The target is the ribosomal protein S18 acetylase RimI-like enzyme.

Target sequence: MRVRDGVSLRAATGEDLQGVVAVGHRTWPATYIPIAGKDYVAMGLAKWWTADATIPAIRAGRVTVAEIGDEIVGMTSVGPLDGHLVLWKLYVVPELQGSGVGGMLLRAAIARATADEYDELRLSYLDGNDGARGFYEHHGFEVFDRDEGGEIPDSIWMRLQLKGSTDG

Starting nanobody, numbered sequentially along the chain: QVQLVESGGGLVQPGGSLRLSCAASGFTYFPSIRYWVRQAPGKGPEWLSHMFMGFGTKKYTDSVKGRFTISRDNAKNTLYLQMNSLKPDDTAVYYCVAYEYEGGVLYYWGQGTQVTVSS

In silico complex, binder last:
């Protein structure tokens, strides 16, 4: 299903706080219970998908929302690490997954990283999130590193080169 | 603001063990990453290990892999570094570092704790 014509992207404001937090609560259980377990998901929702945990990212201009009408249906959050921009969050509500909204959000994050003159955009996903790898590879991301998970799966790190090999 | 307090350093003989602690306080944002970093006399900082506080995923530099273990106690908001099979080359000031992006401030450093490995 294609719904891109009714979707708009914009920077989040304080008025979007509840809608942004709701995306996490609507997406984390189905995504991560099979991968990392229900206790981990409960902890993450309580700790990182709250108003208090989200306000600083919105205030700093790091959160983009996808909306249809007045409803927030997806979001990204970005931030710098070690001189590179990282896509820390990309989530689309379940009823719109596979509709192209995730691609719109990802391309907006890539455009932002390019406009801000970063050399690459980085991200990670938990091993076992099979759809995530294919989605990012389709957009030109390559695996370059892995962090150990222990009791949960490893994190797979991917990057997209934005300036290419002009630094010869 | 995040505040970090390290403890557990000291003098130990080669082959010995120490456990460093890093108690964190203050508001925690996402993403939240914790690091152990050491600085030996006359050398630049060496970033030994990190843990993403979200998933608990972690990584080690080659010089300490297999000997050092990063772990955490979420209830106490405390990070640990278990250091086994210590060598004289491990002598350094050890720092706990937090990545907490808030309005342009990216990294918070603790005061450091001295580890000395000598016979």
């Amino acid at each position: 299903m294609r719904v891109r014509d009714g979707v708009s992207l914009r920077a989040a404001t304080g008025e979007d706080l509840q809608g942004v937090v709701a995306v996490g609560h609507r997406t984390w259980p189905a995504t991560y219970i099979p991968i990392a377990g229900k206790d981990y998901v409960a902890m993450g929702l309580a700790k990182w998908w709250t108003a208090d945990a989200t306000i600083p990212a919105i205030r700093a201009g790091r959160v983009t929302v996808a909306e249809i009408g007045d409803e927030i249906v997806g979001m990204t959050s970005v931030g710098p690490l070690d001189g590179h921009l990282v896509l820390w969050k990309l989530y689309v509500v379940p009823e719109l997954q596979g509709s192209g909204v995730g691609g719109m959000l990802l391309r907006a994050a890539i455009a932002r990283a390019t406009a801000d003159e970063y050399d690459e955009l980085r991200l990670s996903y938990l091993d076992g999130n099979d759809g995530a790898r294919g989605f990012y590879e389709h957009h030109g991301f390559e695996v370059f590193d892995r962090d150990e998970g222990g009791e949960i799966p490893d994190s797979i790190w991917m990057r997209l080169q934005l300036k290419g090999s002009t630094d010869g | 603001q995040v505040q970090l307090v390290e403890s557990g350093g000291g003098l130990v003989q080669p082959g010995g063990s120490l456990r460093l602690s890093c108690a964190a306080s203050g508001f925690t944002y996402f993403p939240s990453i914790r690091y152990w970093v050491r600085q030996a006399p006359g050398k630049g900082p060496e970033w030994l290990s990190h843990m993403f506080m979200g998933f608990g995923t972690k990584k080690y530099t080659d010089s300490v892999k297999g000997r050092f273990t990063i772990s955490r106690d979420n209830a106490k908001n405390t990070l640990y570094l278990q250091m086994n099979s210590l060598k004289p080359d491990d002598t350094a000031v050890y720092y706990c570092v937090a990545y907490e992006y808030e309005g342009g401030v990216l990294y918070y450093w603790g005061q450091g704790t001295q580890v000395t490995v000598s016979s």

Every structure and outcome here is a computed prediction, and none has been measured.

## Variant 1: G56→N + K58→R + Y107→F

In the binder's CDR2 loop, G56 grazes target E148, G149 and I152, while K58 rests against E148 and pairs with its backbone. In CDR3, Y107 hydrogen-bonds to target D82. If G56→N + K58→R + Y107→F is introduced, the predicted verdict for binding is impairment, so the starting design remains the reference. The variant cannot be placed reliably on the target, and no single change can be blamed.

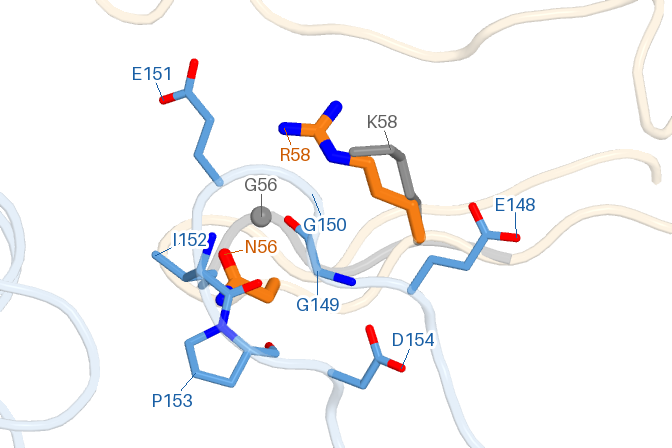
K58→R and G56→N are overlaid on the reference pose near target E148, G149 and I152, with old side chains gray, new ones orange and target residues blue. Throughout, dashed lines are the polar contacts of just the one model drawn; the text counts only contacts that most of the models share.

## Variant 2: F30→I + P31→V + K59→W

In CDR1, F30 lies against target W48 and K89, and P31 against target W88. CDR2's K59 forms a salt bridge with target D145. Think of F30→I + P31→V + K59→W as a downgrade to predicted binding. No dependable arrangement emerges. Losing the charge pair may contribute, although the CDR1 changes could matter too.

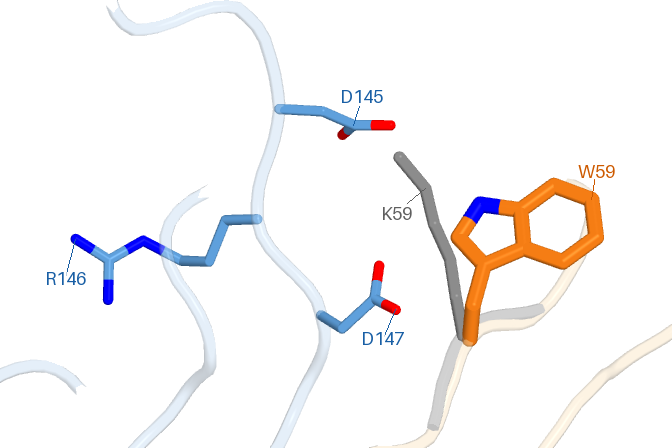
K59→W is overlaid on the reference pose beside target D145, R146 and D147.

## Variant 3: F55→D

CDR2's F55 nestles among target W28, Y32, Y40, L126 and I152, with its backbone hydrogen-bonded to Y40. The F55→D variant's modelled grip is looser than before. Its placement is uncertain, but a carboxylate probably pays heavily for shedding water among these aromatic and aliphatic side chains.

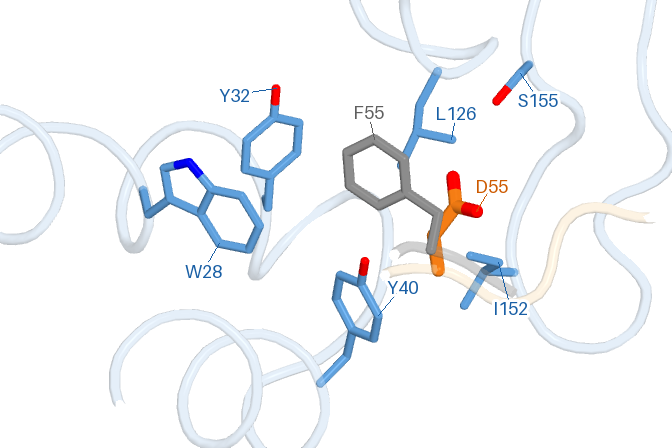
F55→D is overlaid on the reference pose among target W28, Y32, Y40, L126 and I152.

## Variant 4: Y99→K

CDR3's Y99 hydrogen-bonds to the backbone of target P80 and leans on L81 and W88. For predicted binding, Y99→K is harmful. The new contacts are unresolved; flexible, charged lysine is probably a poor substitute for a ring that covers nonpolar surface while positioning a hydroxyl.

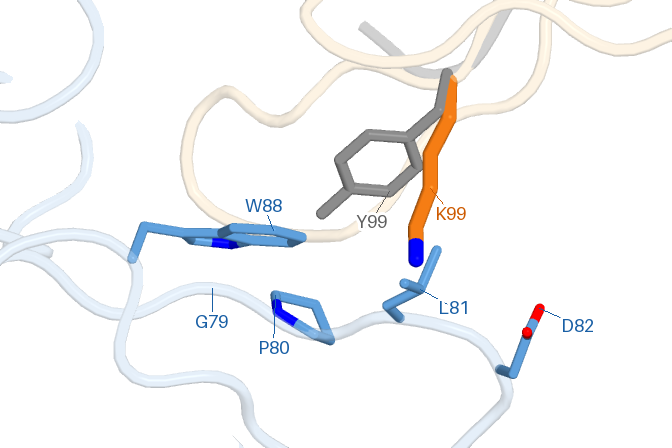
Y99→K is overlaid on the reference pose near target P80, L81 and W88.

## Variant 5: G56→L + Y99→F + Y101→W

Binder G56 skims target E148, G149 and I152. In CDR3, Y99 bonds to the backbone of target P80, and Y101 contacts target R62 and P80. In the G56→L + Y99→F + Y101→W variant, the computed bond with the target is weaker than in the reference. With no trustworthy geometry, the cost of added bulk cannot be separated from that of the missing hydroxyl.

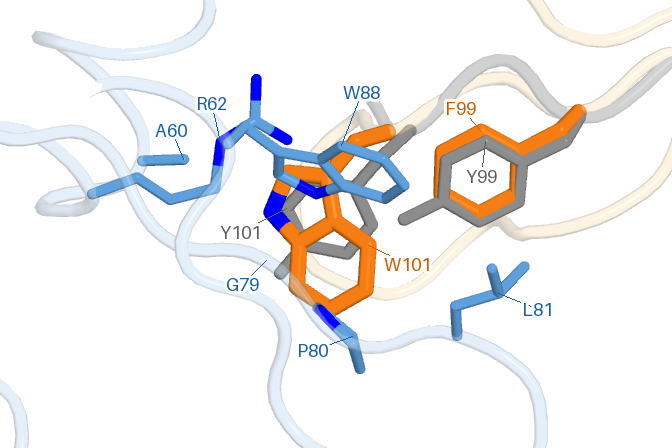
Y101→W and Y99→F are overlaid on the reference pose near target R62, P80, L81 and W88.

## Variant 6: F30→W

CDR1's F30 sits against target W48 and K89. If F30→W is introduced, the predicted verdict is essentially unchanged binding, and the reference stays. Tryptophan keeps both partners, while binder Y99 loses contact with target W88. The site seems to accept a larger aromatic ring without rewarding it.

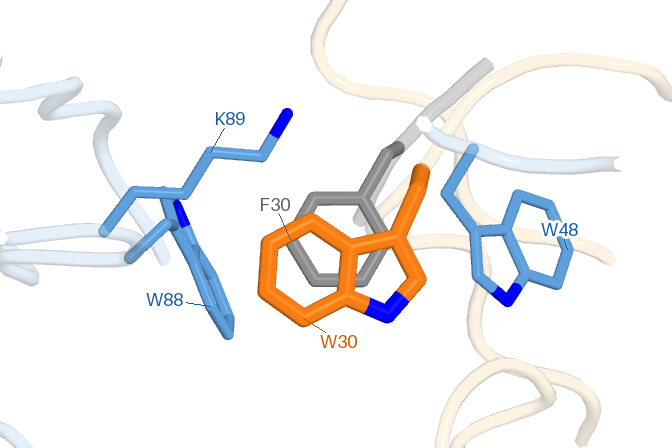
F30→W is shown with target W48, W88 and K89.

## Variant 7: T57→A

CDR2's T57 presses against target D147, E148, G149 and S155. Think of T57→A as an upgrade to predicted binding; it enters the reference. Alanine only brushes the same residues, so added contact does not explain the gain. Threonine's hydroxyl, or its branching next to the backbone, may fit poorly here.

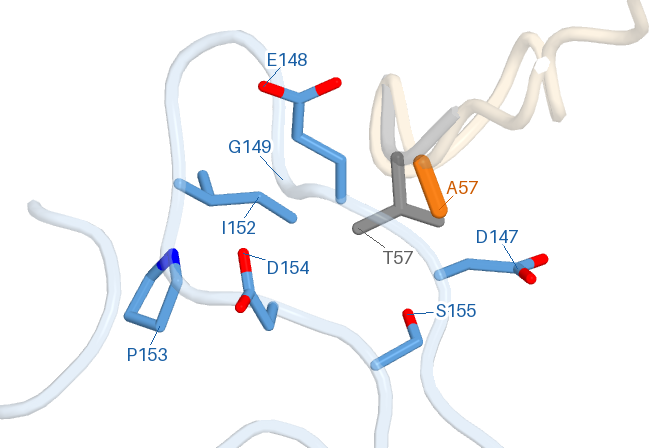
T57→A is shown with target D147, E148, G149 and S155.

## Variant 8: Y99→K

In the reference carrying A57, binder Y99 still bonds to the backbone of target P80 and touches L81. The Y99→K variant's expected grip is far looser than before. Its position on the target is again doubtful, which suggests that the need for tyrosine's ring or hydroxyl persists in this background.

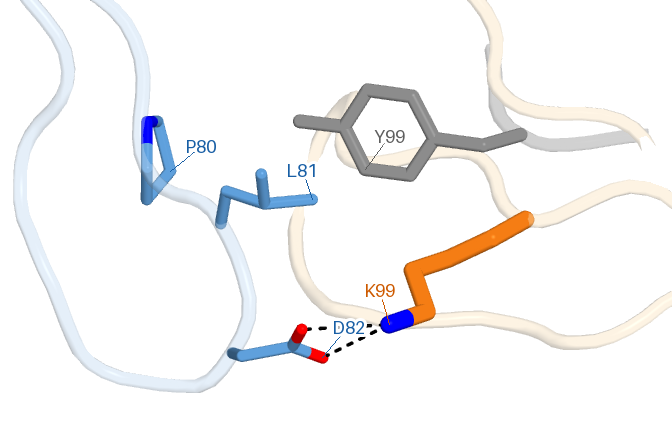
Y99→K is shown with target P80, L81 and D82.

## Variant 9: G56→H

CDR2's G56 makes only glancing contact with target E148 and G149. For predicted binding, G56→H is very harmful. No reliable complex emerges. Every variant replacing this glycine fares worse, so the loop may need its backbone flexibility or lack room for a side chain.

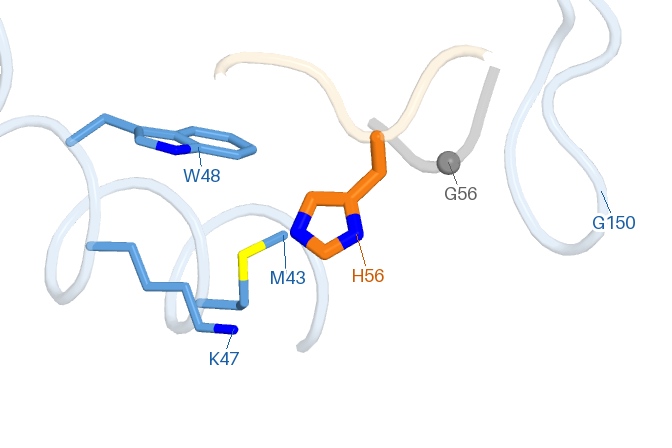
G56→H is shown with target M43, K47, W48 and G150.

## Variant 10: Y29→K

CDR1's Y29 rests on target P56. In the Y29→K variant, the modelled bond with the target is much weaker than in the reference. Lysine's contacts cannot be assigned. Aromatic rings stack well on proline, and losing that pairing may unsettle this arrangement.

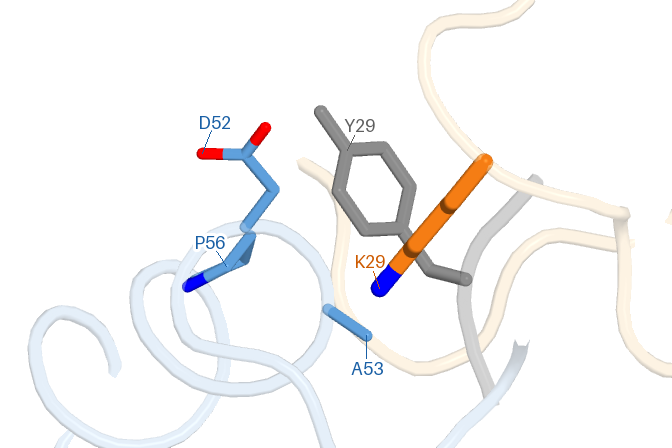
Y29→K is overlaid on the reference pose near target D52, A53 and P56.

## Variant 11: P31→M + K58→R + V105→D

CDR1's P31 touches target W88, CDR2's K58 pairs backbones with target E148, and CDR3's V105 has no consistent partner. If P31→M + K58→R + V105→D is introduced, the predicted verdict for binding is a large improvement, and all three changes join the reference.

M31 now meets target W48, R58 keeps the backbone bond, and D105 forms a salt bridge with target R62. Elsewhere, binder E102 gains a salt bridge to target K89, binder F30 trades target W88 and K89 for K47, and binder Y101 leaves target R62. The new charge pairs plausibly help, but no change is isolated.

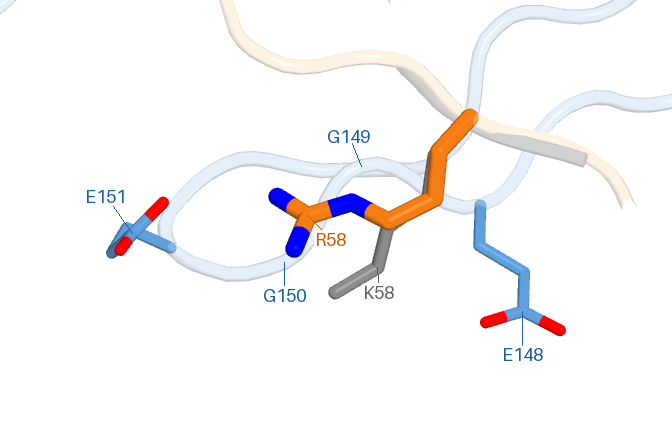
K58→R is shown with target E148, G149, G150 and E151.

## Variant 12: H50→N + F52→I + E102→Y

In CDR2, H50 hydrogen-bonds to target D147, and F52 lies against target W88 and W157. CDR3's E102 touches target W88 and pairs with K89. Think of H50→N + F52→I + E102→Y as a major downgrade to expected binding. The binder has no well-defined placement, perhaps because an aromatic contact and a salt bridge disappear together while a hydrogen-bonding group is altered.

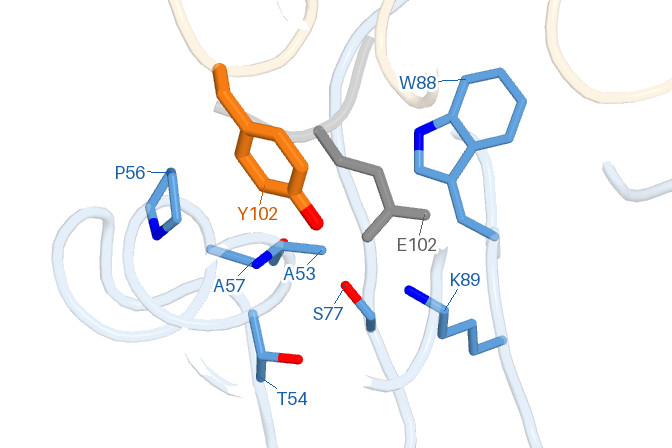
E102→Y is overlaid on the reference pose near target P56, W88 and K89.

## Variant 13: G104→D

CDR3's G104 makes no lasting contact with the target. The G104→D variant's predicted grip is tighter than before, and it becomes the reference. Aspartate finds no regular partner either, although neighbouring binder D105 now reaches target P80. The effect may be indirect, through loop shape or overall charge; the contacts do not settle it.

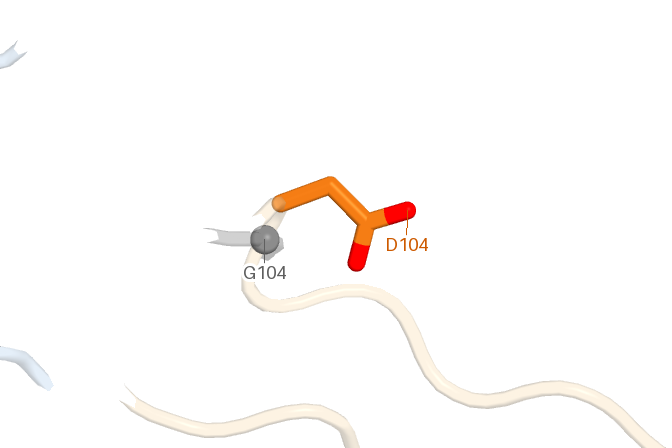
G104→D is shown with no target residue near enough to draw.

## Variant 14: A57→F

CDR2's A57 lightly brushes target D147, E148, G149 and S155. For predicted binding, A57→F is beneficial, and it is carried forward. The ring settles against target L126, G149, I152 and S155. Binder F55 exchanges target I152 for W28, and binder F30 loses a backbone hydrogen bond to target W48. Phenylalanine probably helps by reaching nonpolar surface that alanine and threonine miss, so size alone seems not to be threonine's problem.

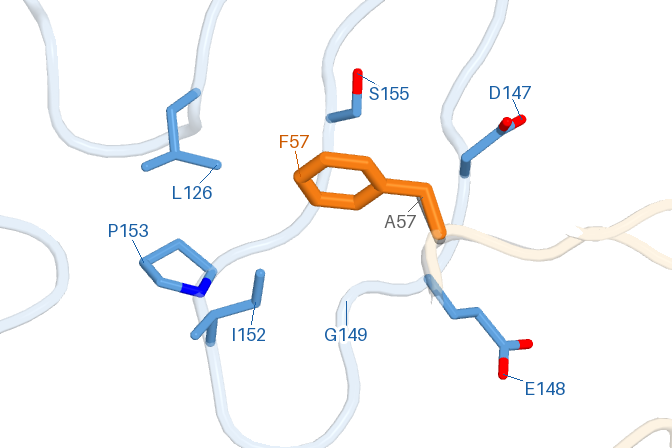
A57→F is shown with target L126, G149, I152 and S155.

## Variant 15: Y101→D

CDR3's Y101 now leans on target W88. In the Y101→D variant, the computed bond with the target is far weaker than in the reference. Aspartate scarcely reaches target R62 and W88. Binder E102 also loses target W88, and binder D105 loses its salt bridge to target R62. The ring likely braces the loop, and another acid in this already acidic stretch may add repulsion.

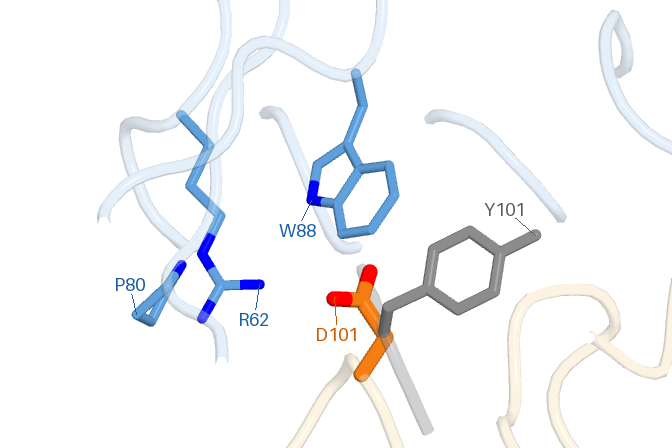
Y101→D is shown with target R62, P80 and W88.

## Variant 16: Y29→F + Y35→W + F57→Y

In CDR1, Y29 now just grazes target K47, and Y35 skims target L81. CDR2's F57 lies against target L126, G149, I152 and S155. If Y29→F + Y35→W + F57→Y is introduced, the predicted verdict for binding is severe impairment. The geometry is too uncertain to interpret. A hydroxyl at binder position 57 or extra bulk at 35 could interfere, but neither is tested alone.

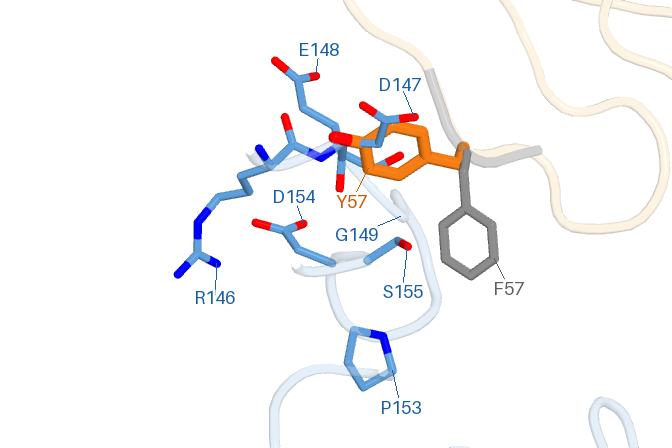
F57→Y is overlaid on the reference pose near target D147, G149 and S155.

## Variant 17: F30→D

CDR1's F30 covers target M43, K47 and W48. Think of F30→D as a downgrade to modelled binding. Aspartate forms a salt bridge with target K47 but gives up the ring's packing, while binder F55 regains target I152. The charge pair apparently fails to repay the lost nonpolar contact.

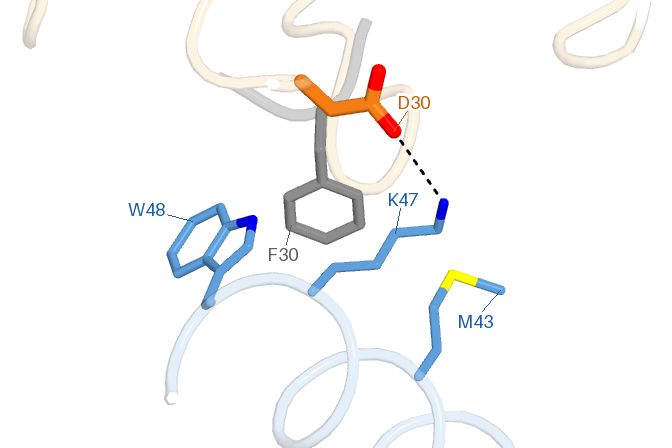
F30→D is shown with target M43, K47 and W48.

## Variant 18: F57→I + Y101→F + Y107→F

Binder F57 contacts the target patch around L126 and I152. In CDR3, Y101 rests on target W88, and Y107 hydrogen-bonds to target D82. The F57→I + Y101→F + Y107→F variant's expected grip is much looser than before. No credible placement emerges. Branching near the backbone returns at position 57 and both tyrosines lose their hydroxyls, any of which could contribute.

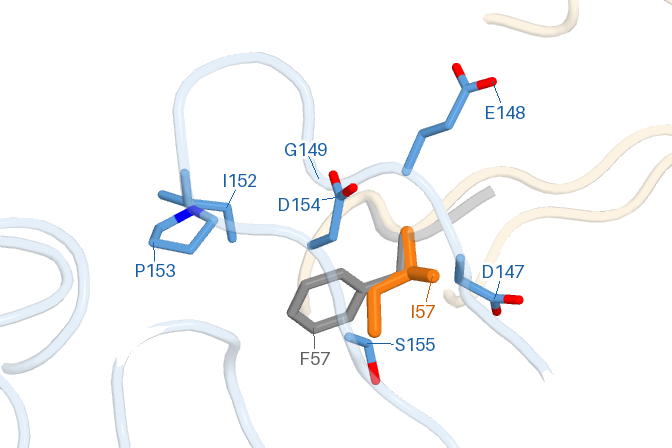
F57→I is overlaid on the reference pose near target G149, I152 and S155.

## The resulting design

The best design is variant 14, which carries P31→M + T57→F + K58→R + G104→D + V105→D relative to the start. Its predicted binding is far better than the starting design's, and its interface is modelled with confidence.

Final sequence: QVQLVESGGGLVQPGGSLRLSCAASGFTYFMSIRYWVRQAPGKGPEWLSHMFMGFGFRKYTDSVKGRFTISRDNAKNTLYLQMNSLKPDDTAVYYCVAYEYEGDDLYYWGQGTQVTVSS

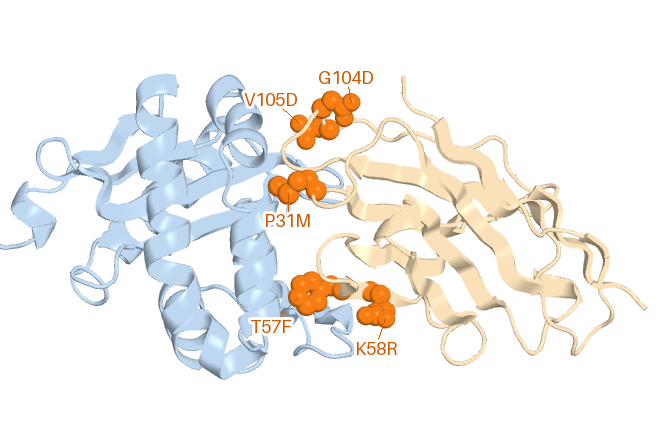
The whole final complex is shown with the target pale blue, the binder pale orange and side chains that differ from the start as orange spheres.

## What this target wants

The predictions favor an aromatic CDR2: F52 against target W88 and W157, F55 among target W28, Y40, M43 and W48, and F57 reaching target L126 and I152, with glycine kept at 56. They also favor a ring at binder position 30 beside target M43, K47 and W48, and in CDR3, Y99 at target P80 and L81 and Y101 at target W88. Single changes support all of these except F52.

Around those rings, the favored design pairs binder K59, E102 and D105 with target D145, K89 and R62, respectively. Binder H50 and Y107 hydrogen-bond to target D147 and D82, and binder R58 pairs backbones with target E148. These positions, like binder M31, are changed only in combinations, so their individual worth is less certain. Aspartate at binder position 104 is favored even without a direct partner.

The predictions argue against adding a side chain at binder position 56 and against replacing contacting rings with charged residues, as seen at 29, 30, 55, 99 and 101, even when the replacement makes a salt bridge.